The surface covered by this nanobody was a glutamate-rich beta strand on an acylphosphatase from Actinomycetota, flanked by one arginine from another strand and one from a helix. All the structures and effects described here were computed, with each design judged at its predicted interface, and none was measured.

Target sequence: MAVRRRVLVSGRVQGVFFREACRRRAEGEGVAGAIRNLPDGRVEASFEGDPDAVRRLVVWCRSGPPSATVEELEEIEEDPIGETGFRVL

Starting nanobody: QVQLQESGGGLEQAGDSLRLSCAASGLTLSKYGSGWFRQAPGKEREFVAYISSNGGRTYYTNSVKGRFTISRDNAKNTVYLQMNSLKPEDTAVYYCARATFNSLSTVSENYDYWGQGTQVTVSS

Modelled complex:
């Protein structure tokens, strides 16, 4: 069954190609959702799909791409909404 | 030796209040977030509330917002759940847990220590 997770990533996470790296991994795993930079400096992502694939993406977000420094990650489970494709916002 | 112990559960009527306590021994709560989860008969364990190590961040599942309050007393190594305006749908075993990270998570896999649970039963 599909799961949906929303994550909020804090640290030096904007301007480090976080969103594009996440999109490539999400597409490679077949995970739907979206990712965006927030005005407060965090990155927000939603992941929807296979439980194991979503978990791998969330684990990856704790490190991010090589240029990122992830200080905290909040993770909130949500009800699936049937999203398809993965968008950079 | 190392444990979280919930207490304060019981049989209540709808509209009543109840306060749960979670005391830790052999492990420290003050550097970690803590949470409450509950499991009703025949259902999966679900997230109820989260509190960060210093109390500055709290988060609640929608069905308990405005009725339940999570708090902590780090000097006593204890976390609390004040449950007001109880409803029959709140009937469950309530578990406290220590988060693996000091950051909000509603996902049970991000909690590394769990209590044995305390039963809360709410009749109409």
């Amino acid at each position: 069954m599909a799961v949906r997770r929303r994550v909020l990533v804090s640290g030096r996470v904007q301007g480090v190609f976080f969103r594009e790296a996440c999109r490539r991994r999400a597409e490679g795993e077949g995970v739907a959702g979206a990712i965006r930079n927030l005005p407060d400096g965090r990155v927000e992502a939603s992941f929807e799909g296979d439980p194991d694939a979503v978990r791998r993406l969330v684990v990856w977000c704790r490190s991010g791409p090589p240029s990122a420094t992830v200080e905290e990650l909040e993770e909130i489970e949500e009800d699936p909404i049937g999203e398809t494709g993965f968008r950079v916002l | 030796q190392v444990q979280l112990q919930e207490s304060g559960g019981g049989l209540e009527q709808a509209g009543d209040s109840l306060r749960l306590s979670c005391a830790a021994s052999g492990l420290t709560l003050s550097k970690y977030g803590s949470g409450w989860f509950r499991q009703a008969p025949g259902k999966e364990r679900e997230f109820v509330a989260y509190i960060s190590s210093n109390g500055g961040r709290t988060y609640y599942t929608n069905s308990v917002k405005g009725r339940f309050t999570i708090s902590r007393d780090n000097a006593k190594n204890t976390v609390y759940l004040q449950m007001n305006s109880l409803k029959p749908e709140d009937t469950a075993v309530y578990y406290c847990a220590r988060a693996t990270f000091n950051s909000l998570s509603t996902v049970s896999e991000n909690y590394d220590y769990w209590g044995q649970g305390t039963q809360v039963t709410v009749s109409s």

Residues are numbered sequentially along each chain, not by an antibody scheme. The target's strand ran from E72 to E77, with R5 and the helical R62 nearby. The binder's CDR3 lay along it, pairing backbone to backbone with E75 through L104 and T106. From CDR2, R57 formed a salt bridge with the target's E74, and Y59 rested against its I76. Each variant was made from the baseline, meaning the best design up to that point, and compared with it.

The first variant was Y59K/N102R. The binder's Y59 had covered the target's I76, while N102 in CDR3 only grazed E72. With both substitutions, binding was predicted to weaken greatly, and the binder could not be placed reliably. Positive charge might seem suited to an acidic strand, but lysine probably made a poor replacement for a ring lying on a hydrophobic residue. The arginine could equally have been responsible.

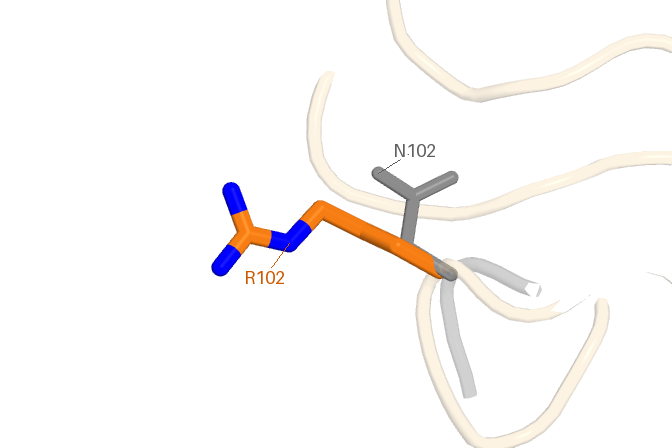
N102R laid onto the baseline's pose, with the old side chain gray and the new one orange; target residues, blue in these close-ups, are too distant to be drawn here. The close-ups each come from a single predicted structure, whose polar contacts are dashed; a bond that most other predictions lack is treated as absent in the text.

S103L replaced a CDR3 serine that hydrogen-bonded to the backbone of the target's L73. The predicted effect on engagement was a large reduction. No dependable pose emerged, plausibly because leucine has no hydroxyl to offer and brings bulk where the two chains run close together.

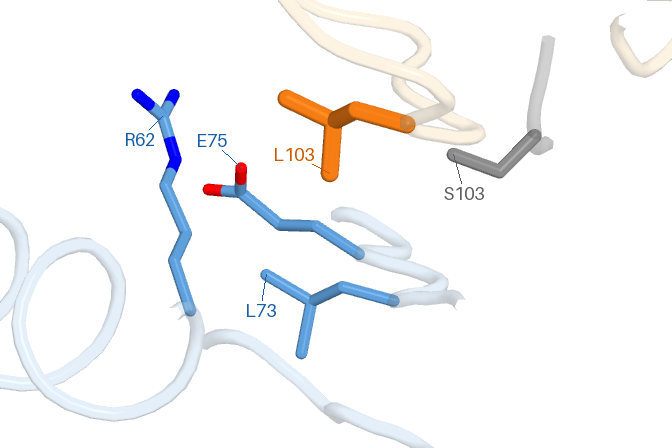
S103L with the target's R62, L73 and E75.

F101T/S105A changed two CDR3 residues: the phenylalanine lying against the target's R62 and a serine that just brushed E75. So modified, the binder was expected to bind far less readily, and its position became uncertain. The pair removed both a broad contact surface and a hydroxyl near a carboxylate, and either loss might have mattered.

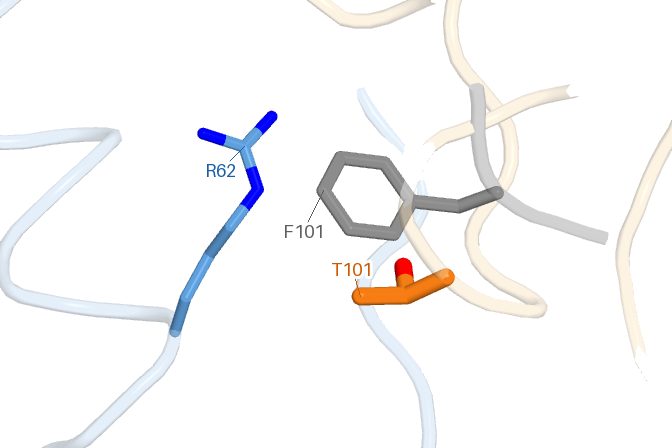
F101T beside the target's R62.

L104D/T106I altered both residues that paired with the backbone of the target's E75. L104 also lay against E74 and I76, while T106 touched I76 and hydrogen-bonded to the backbone of E77. Introducing the pair weakened predicted binding sharply and left no trustworthy pose. Aspartate would put negative charge beside E74, and isoleucine keeps threonine's branching without its hydroxyl, so both were plausible causes.

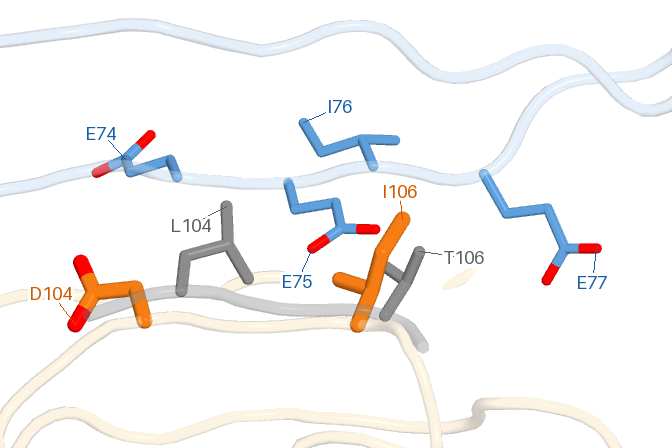
L104D/T106I laid onto the baseline's pose, with the target's E74, E75, I76 and E77.

T106Y changed that threonine alone, where it met the target's E75, I76 and E77. Modelled engagement fell far below the baseline, with no settled placement. Tyrosine retains a hydroxyl but carries it at the end of a large ring, probably too far out to reach the same backbone partner.

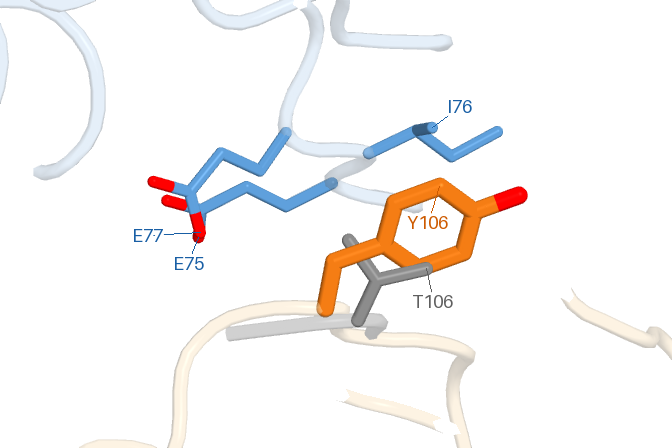
T106Y laid onto the baseline's pose, with the target's E75, I76 and E77.

T106G removed the same side chain from its place against the target's I76. This binder was predicted to bind much less readily and had no well-defined pose. Excess bulk therefore could not be the whole explanation at this position. Threonine probably supplied a useful combination of a short-reach hydroxyl, a little nonpolar surface and a preference for an extended backbone.

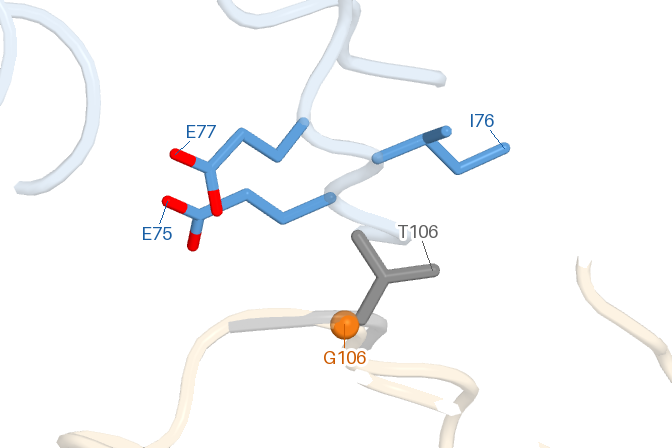
T106G laid onto the baseline's pose, with the target's E75, I76 and E77.

F101I exchanged the ring against the target's R62 for a branched aliphatic group. With this substitution, predicted binding stayed about the same, and the baseline was kept. Isoleucine made only glancing contact with R62, which suggested that the phenyl ring's closer fit was not essential to the pose.

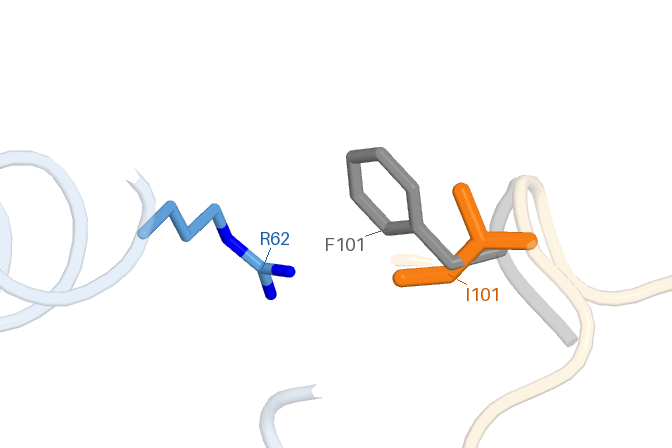
F101I beside the target's R62.

S105N/T106K replaced the serine at the fringe of the target's E75 and the threonine bonded to E75 and E77. Computed engagement was greatly reduced, and the complex could not be modelled with confidence. Any attraction between lysine and the glutamates did not rescue it. Losing threonine's short hydroxyl-bearing side chain was a likely cause, although the asparagine may have contributed.

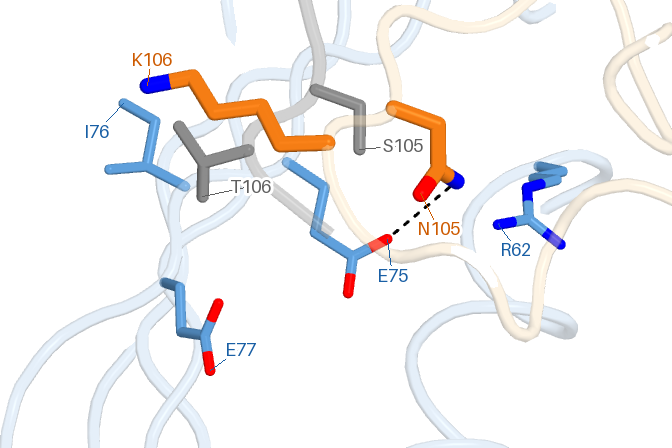
S105N/T106K with the target's R62, E75, I76 and E77.

Y59L/V107G changed the CDR2 tyrosine on the target's I76 and the CDR3 valine nestled against R5 and E75. The resulting binder was expected to bind far less readily, and no reliable arrangement was found. Both substitutions reduced packing surface, and glycine may also have loosened the loop, but their effects could not be separated.

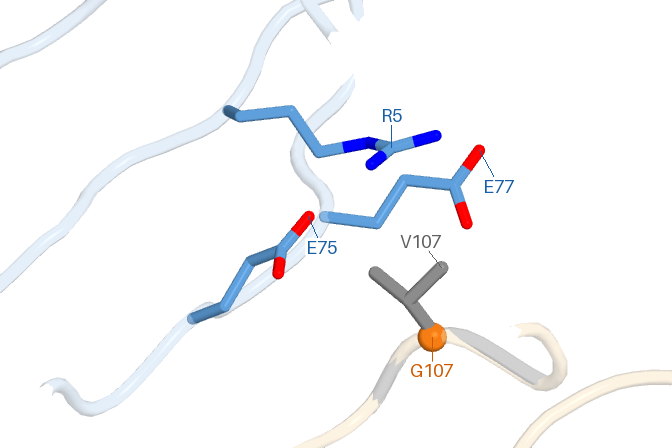
V107G laid onto the baseline's pose, with the target's R5, E75 and E77.

N110Y replaced a CDR3 asparagine that hydrogen-bonded to the target's E75. Once it was introduced, predicted binding weakened greatly and the pose became doubtful. Tyrosine can also donate a hydrogen bond, but its ring was probably too large for the space beside that glutamate.

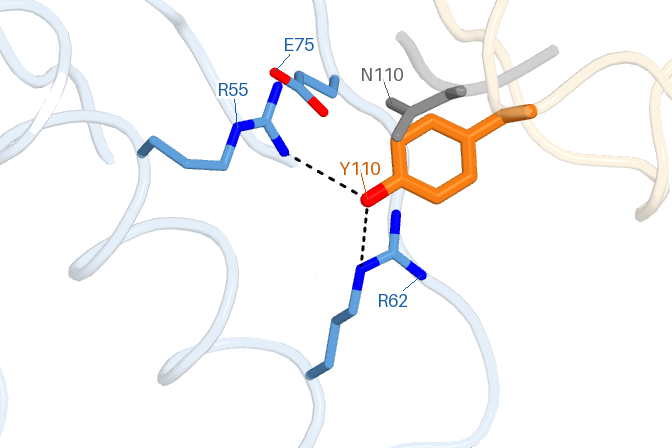
N110Y with the target's R55, R62 and E75.

V107F enlarged the valine that lay against the target's R5 and E75. The effect on modelled engagement was a steep drop, with no credible placement. Valine seemed to fit the nonpolar stems of those two charged residues in a way that a bulkier hydrophobic group could not.

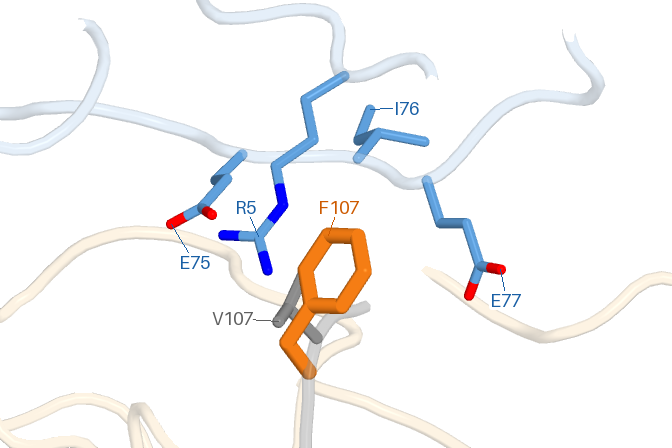
V107F with the target's R5, E75, I76 and E77.

S105F put a ring in place of the serine that lightly touched the target's E75. The binder was then predicted to bind much less readily and lacked a consistent pose. A light contact evidently did not imply spare room. Lying between the two backbone-paired residues, a phenylalanine may have crowded E75 or distorted the loop.

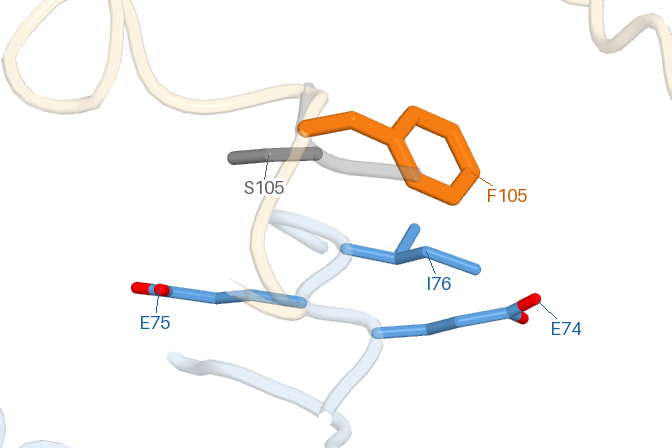
S105F laid onto the baseline's pose, with the target's E74, E75 and I76.

Y59R/F101W replaced the binder's rings on the target's I76 and R62. With the two together, predicted binding weakened greatly, and the binder's location was unresolved. Arginine may have suited I76 poorly, or tryptophan may have been too wide for its site. Neither was tested alone.

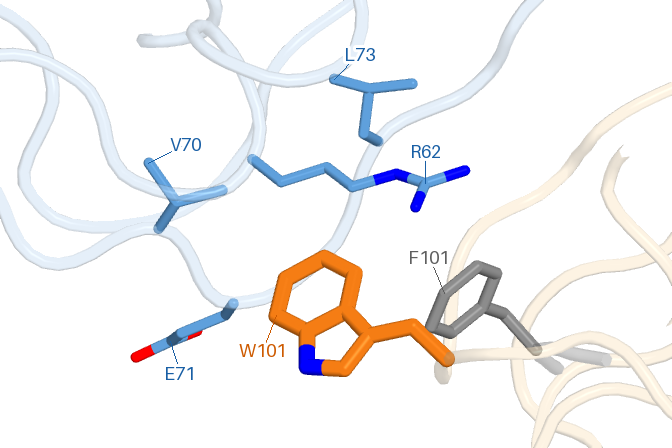
F101W with the target's R62, V70, E71 and L73.

G56D/N110S changed a CDR2 glycine with no steady target contact and the asparagine bonded to the target's E75. Predicted engagement improved, and this variant became the baseline. D56 also made no lasting contact. S110 kept the hydrogen bond to E75, and the binder's unchanged S105 now hydrogen-bonded to that glutamate and sat closely against it. The shorter side chain at 110 may have let both serines reach E75, although an indirect contribution from D56 could not be excluded.

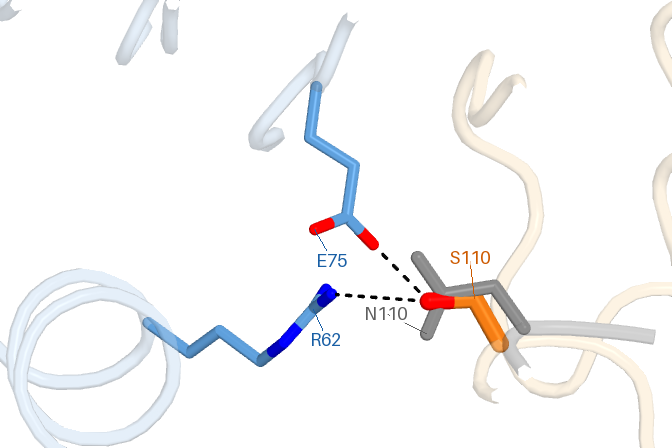
N110S with the target's R62 and E75.

F101Y, made on that new baseline, added a hydroxyl to the ring against the target's R62. This binder was expected to bind more readily, and the substitution was carried forward with G56D/N110S. Y101 lay against R62 much as phenylalanine had, with no new hydrogen bond identified, so the contacts did not explain the gain. A ring with a polar edge may simply be a better neighbor for an exposed arginine.

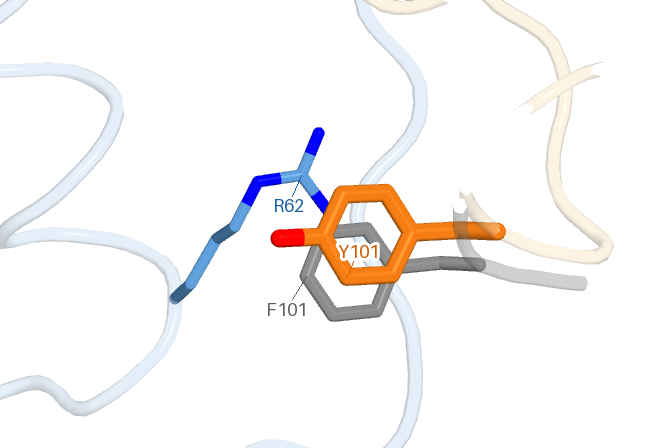
F101Y beside the target's R62.

L104R replaced the leucine that spanned the target's E74 and I76 and paired with the backbone of E75. With arginine there, predicted binding weakened greatly, and no pose could be trusted. A salt bridge to E74 was conceivable, but the binder's R57 already supplied one, and leucine's compact nonpolar fit probably mattered more.

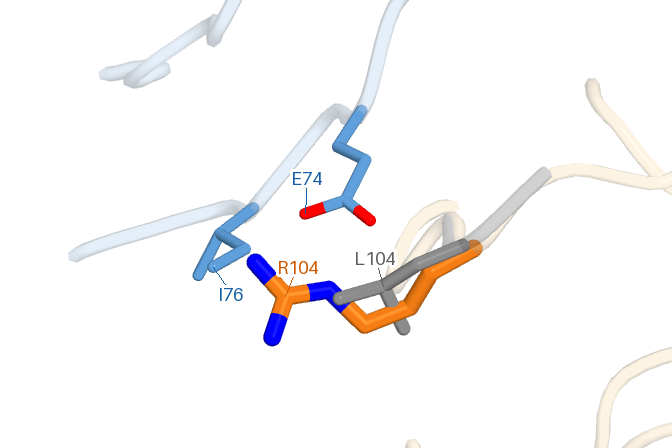
L104R laid onto the baseline's pose, with the target's E74 and I76.

L104I/S105E changed the same leucine and the serine now hydrogen-bonded to the target's E75. Computed engagement was far below the baseline, with the placement left uncertain. Glutamate would replace a hydrogen-bond donor with a charge that repels E75, making it the more obvious suspect. Isoleucine branches closer to the backbone than leucine does, however, and could not be assumed harmless.

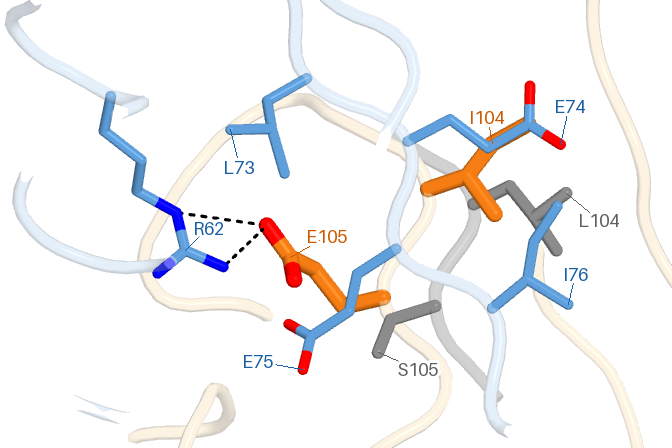
L104I/S105E with the target's R62, L73, E74, E75 and I76.

S110T added a methyl group to the other serine bonded to the target's E75. The binder was predicted to bind less readily, though it kept a pose. T110 only skimmed E75, and the binder's S105 lost its hydrogen bond to that residue too. The methyl probably disturbed a tight arrangement of both hydroxyls around the glutamate, supporting the idea that positions 105 and 110 worked together.

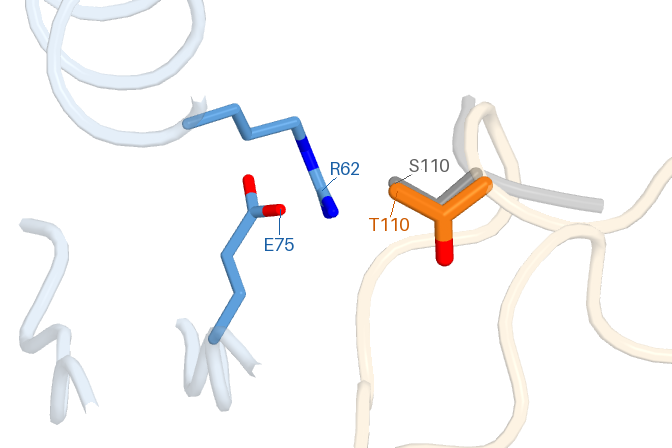
S110T with the target's R62 and E75.

L104K placed a flexible, positively charged side chain where leucine had lain across the target's E74 and I76. Its introduction weakened predicted binding greatly and gave no convincing pose. As with arginine, charge complementary to the strand apparently could not make up for the lost hydrophobic fit.

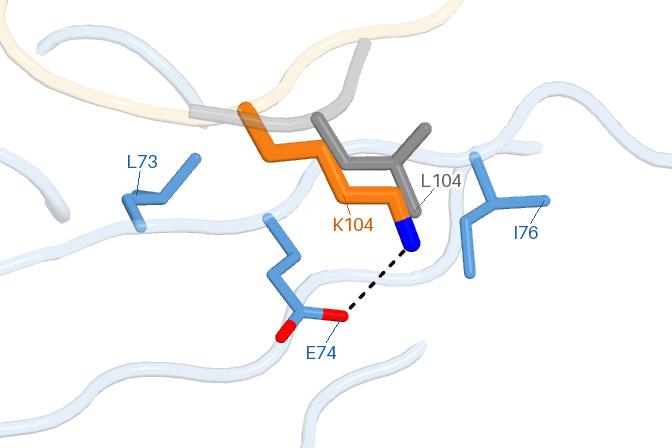
L104K with the target's L73, E74 and I76.

The best design overall was G56D/F101Y/N110S. It was predicted to bind far better than the starting nanobody, although its modelled interface was only moderately confident. It retained the original strand pairing, held the target's E75 with both S105 and S110, and also had S103 resting against the target's E72.

Final nanobody: QVQLQESGGGLEQAGDSLRLSCAASGLTLSKYGSGWFRQAPGKEREFVAYISSNGDRTYYTNSVKGRFTISRDNAKNTVYLQMNSLKPEDTAVYYCARATYNSLSTVSESYDYWGQGTQVTVSS

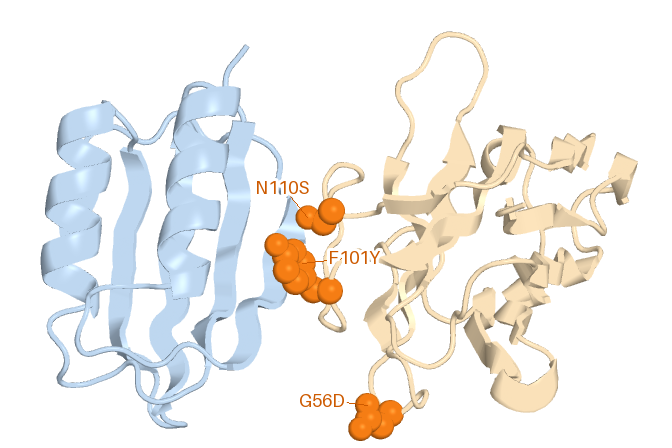
The whole final complex, with the target pale blue, the binder pale orange and the side chains that differ from the start shown as orange spheres.

On this target, the predictions favored a CDR3 that lay along the E72 to E77 strand and paired with the backbone of E75. The binder's 103 to 107 stretch carried that interface, and every variant that altered it fared far worse. The preferred side chains were serine at 103 for the target's L73 backbone, leucine at 104 across E74 and I76, threonine at 106 for I76 and the E77 backbone, and valine at 107 against R5 and E75. Small hydrogen-bond donors suited E75, with serines at 105 and 110 the best combination tried. Against the target's R62, position 101 accepted isoleucine but did best with tyrosine.

The evidence in CDR2 was thinner. R57 kept its salt bridge to the target's E74 but was never varied, while Y59, on the target's I76, and the noncontacting position 56 were changed only alongside other residues. The predictions argued against bulky groups at 103, 105, 106, 107 and 110, against even an added methyl on S110, and against reducing T106 to glycine. They also gave no support to trading a close-fitting residue for lysine or arginine merely because the strand was acidic.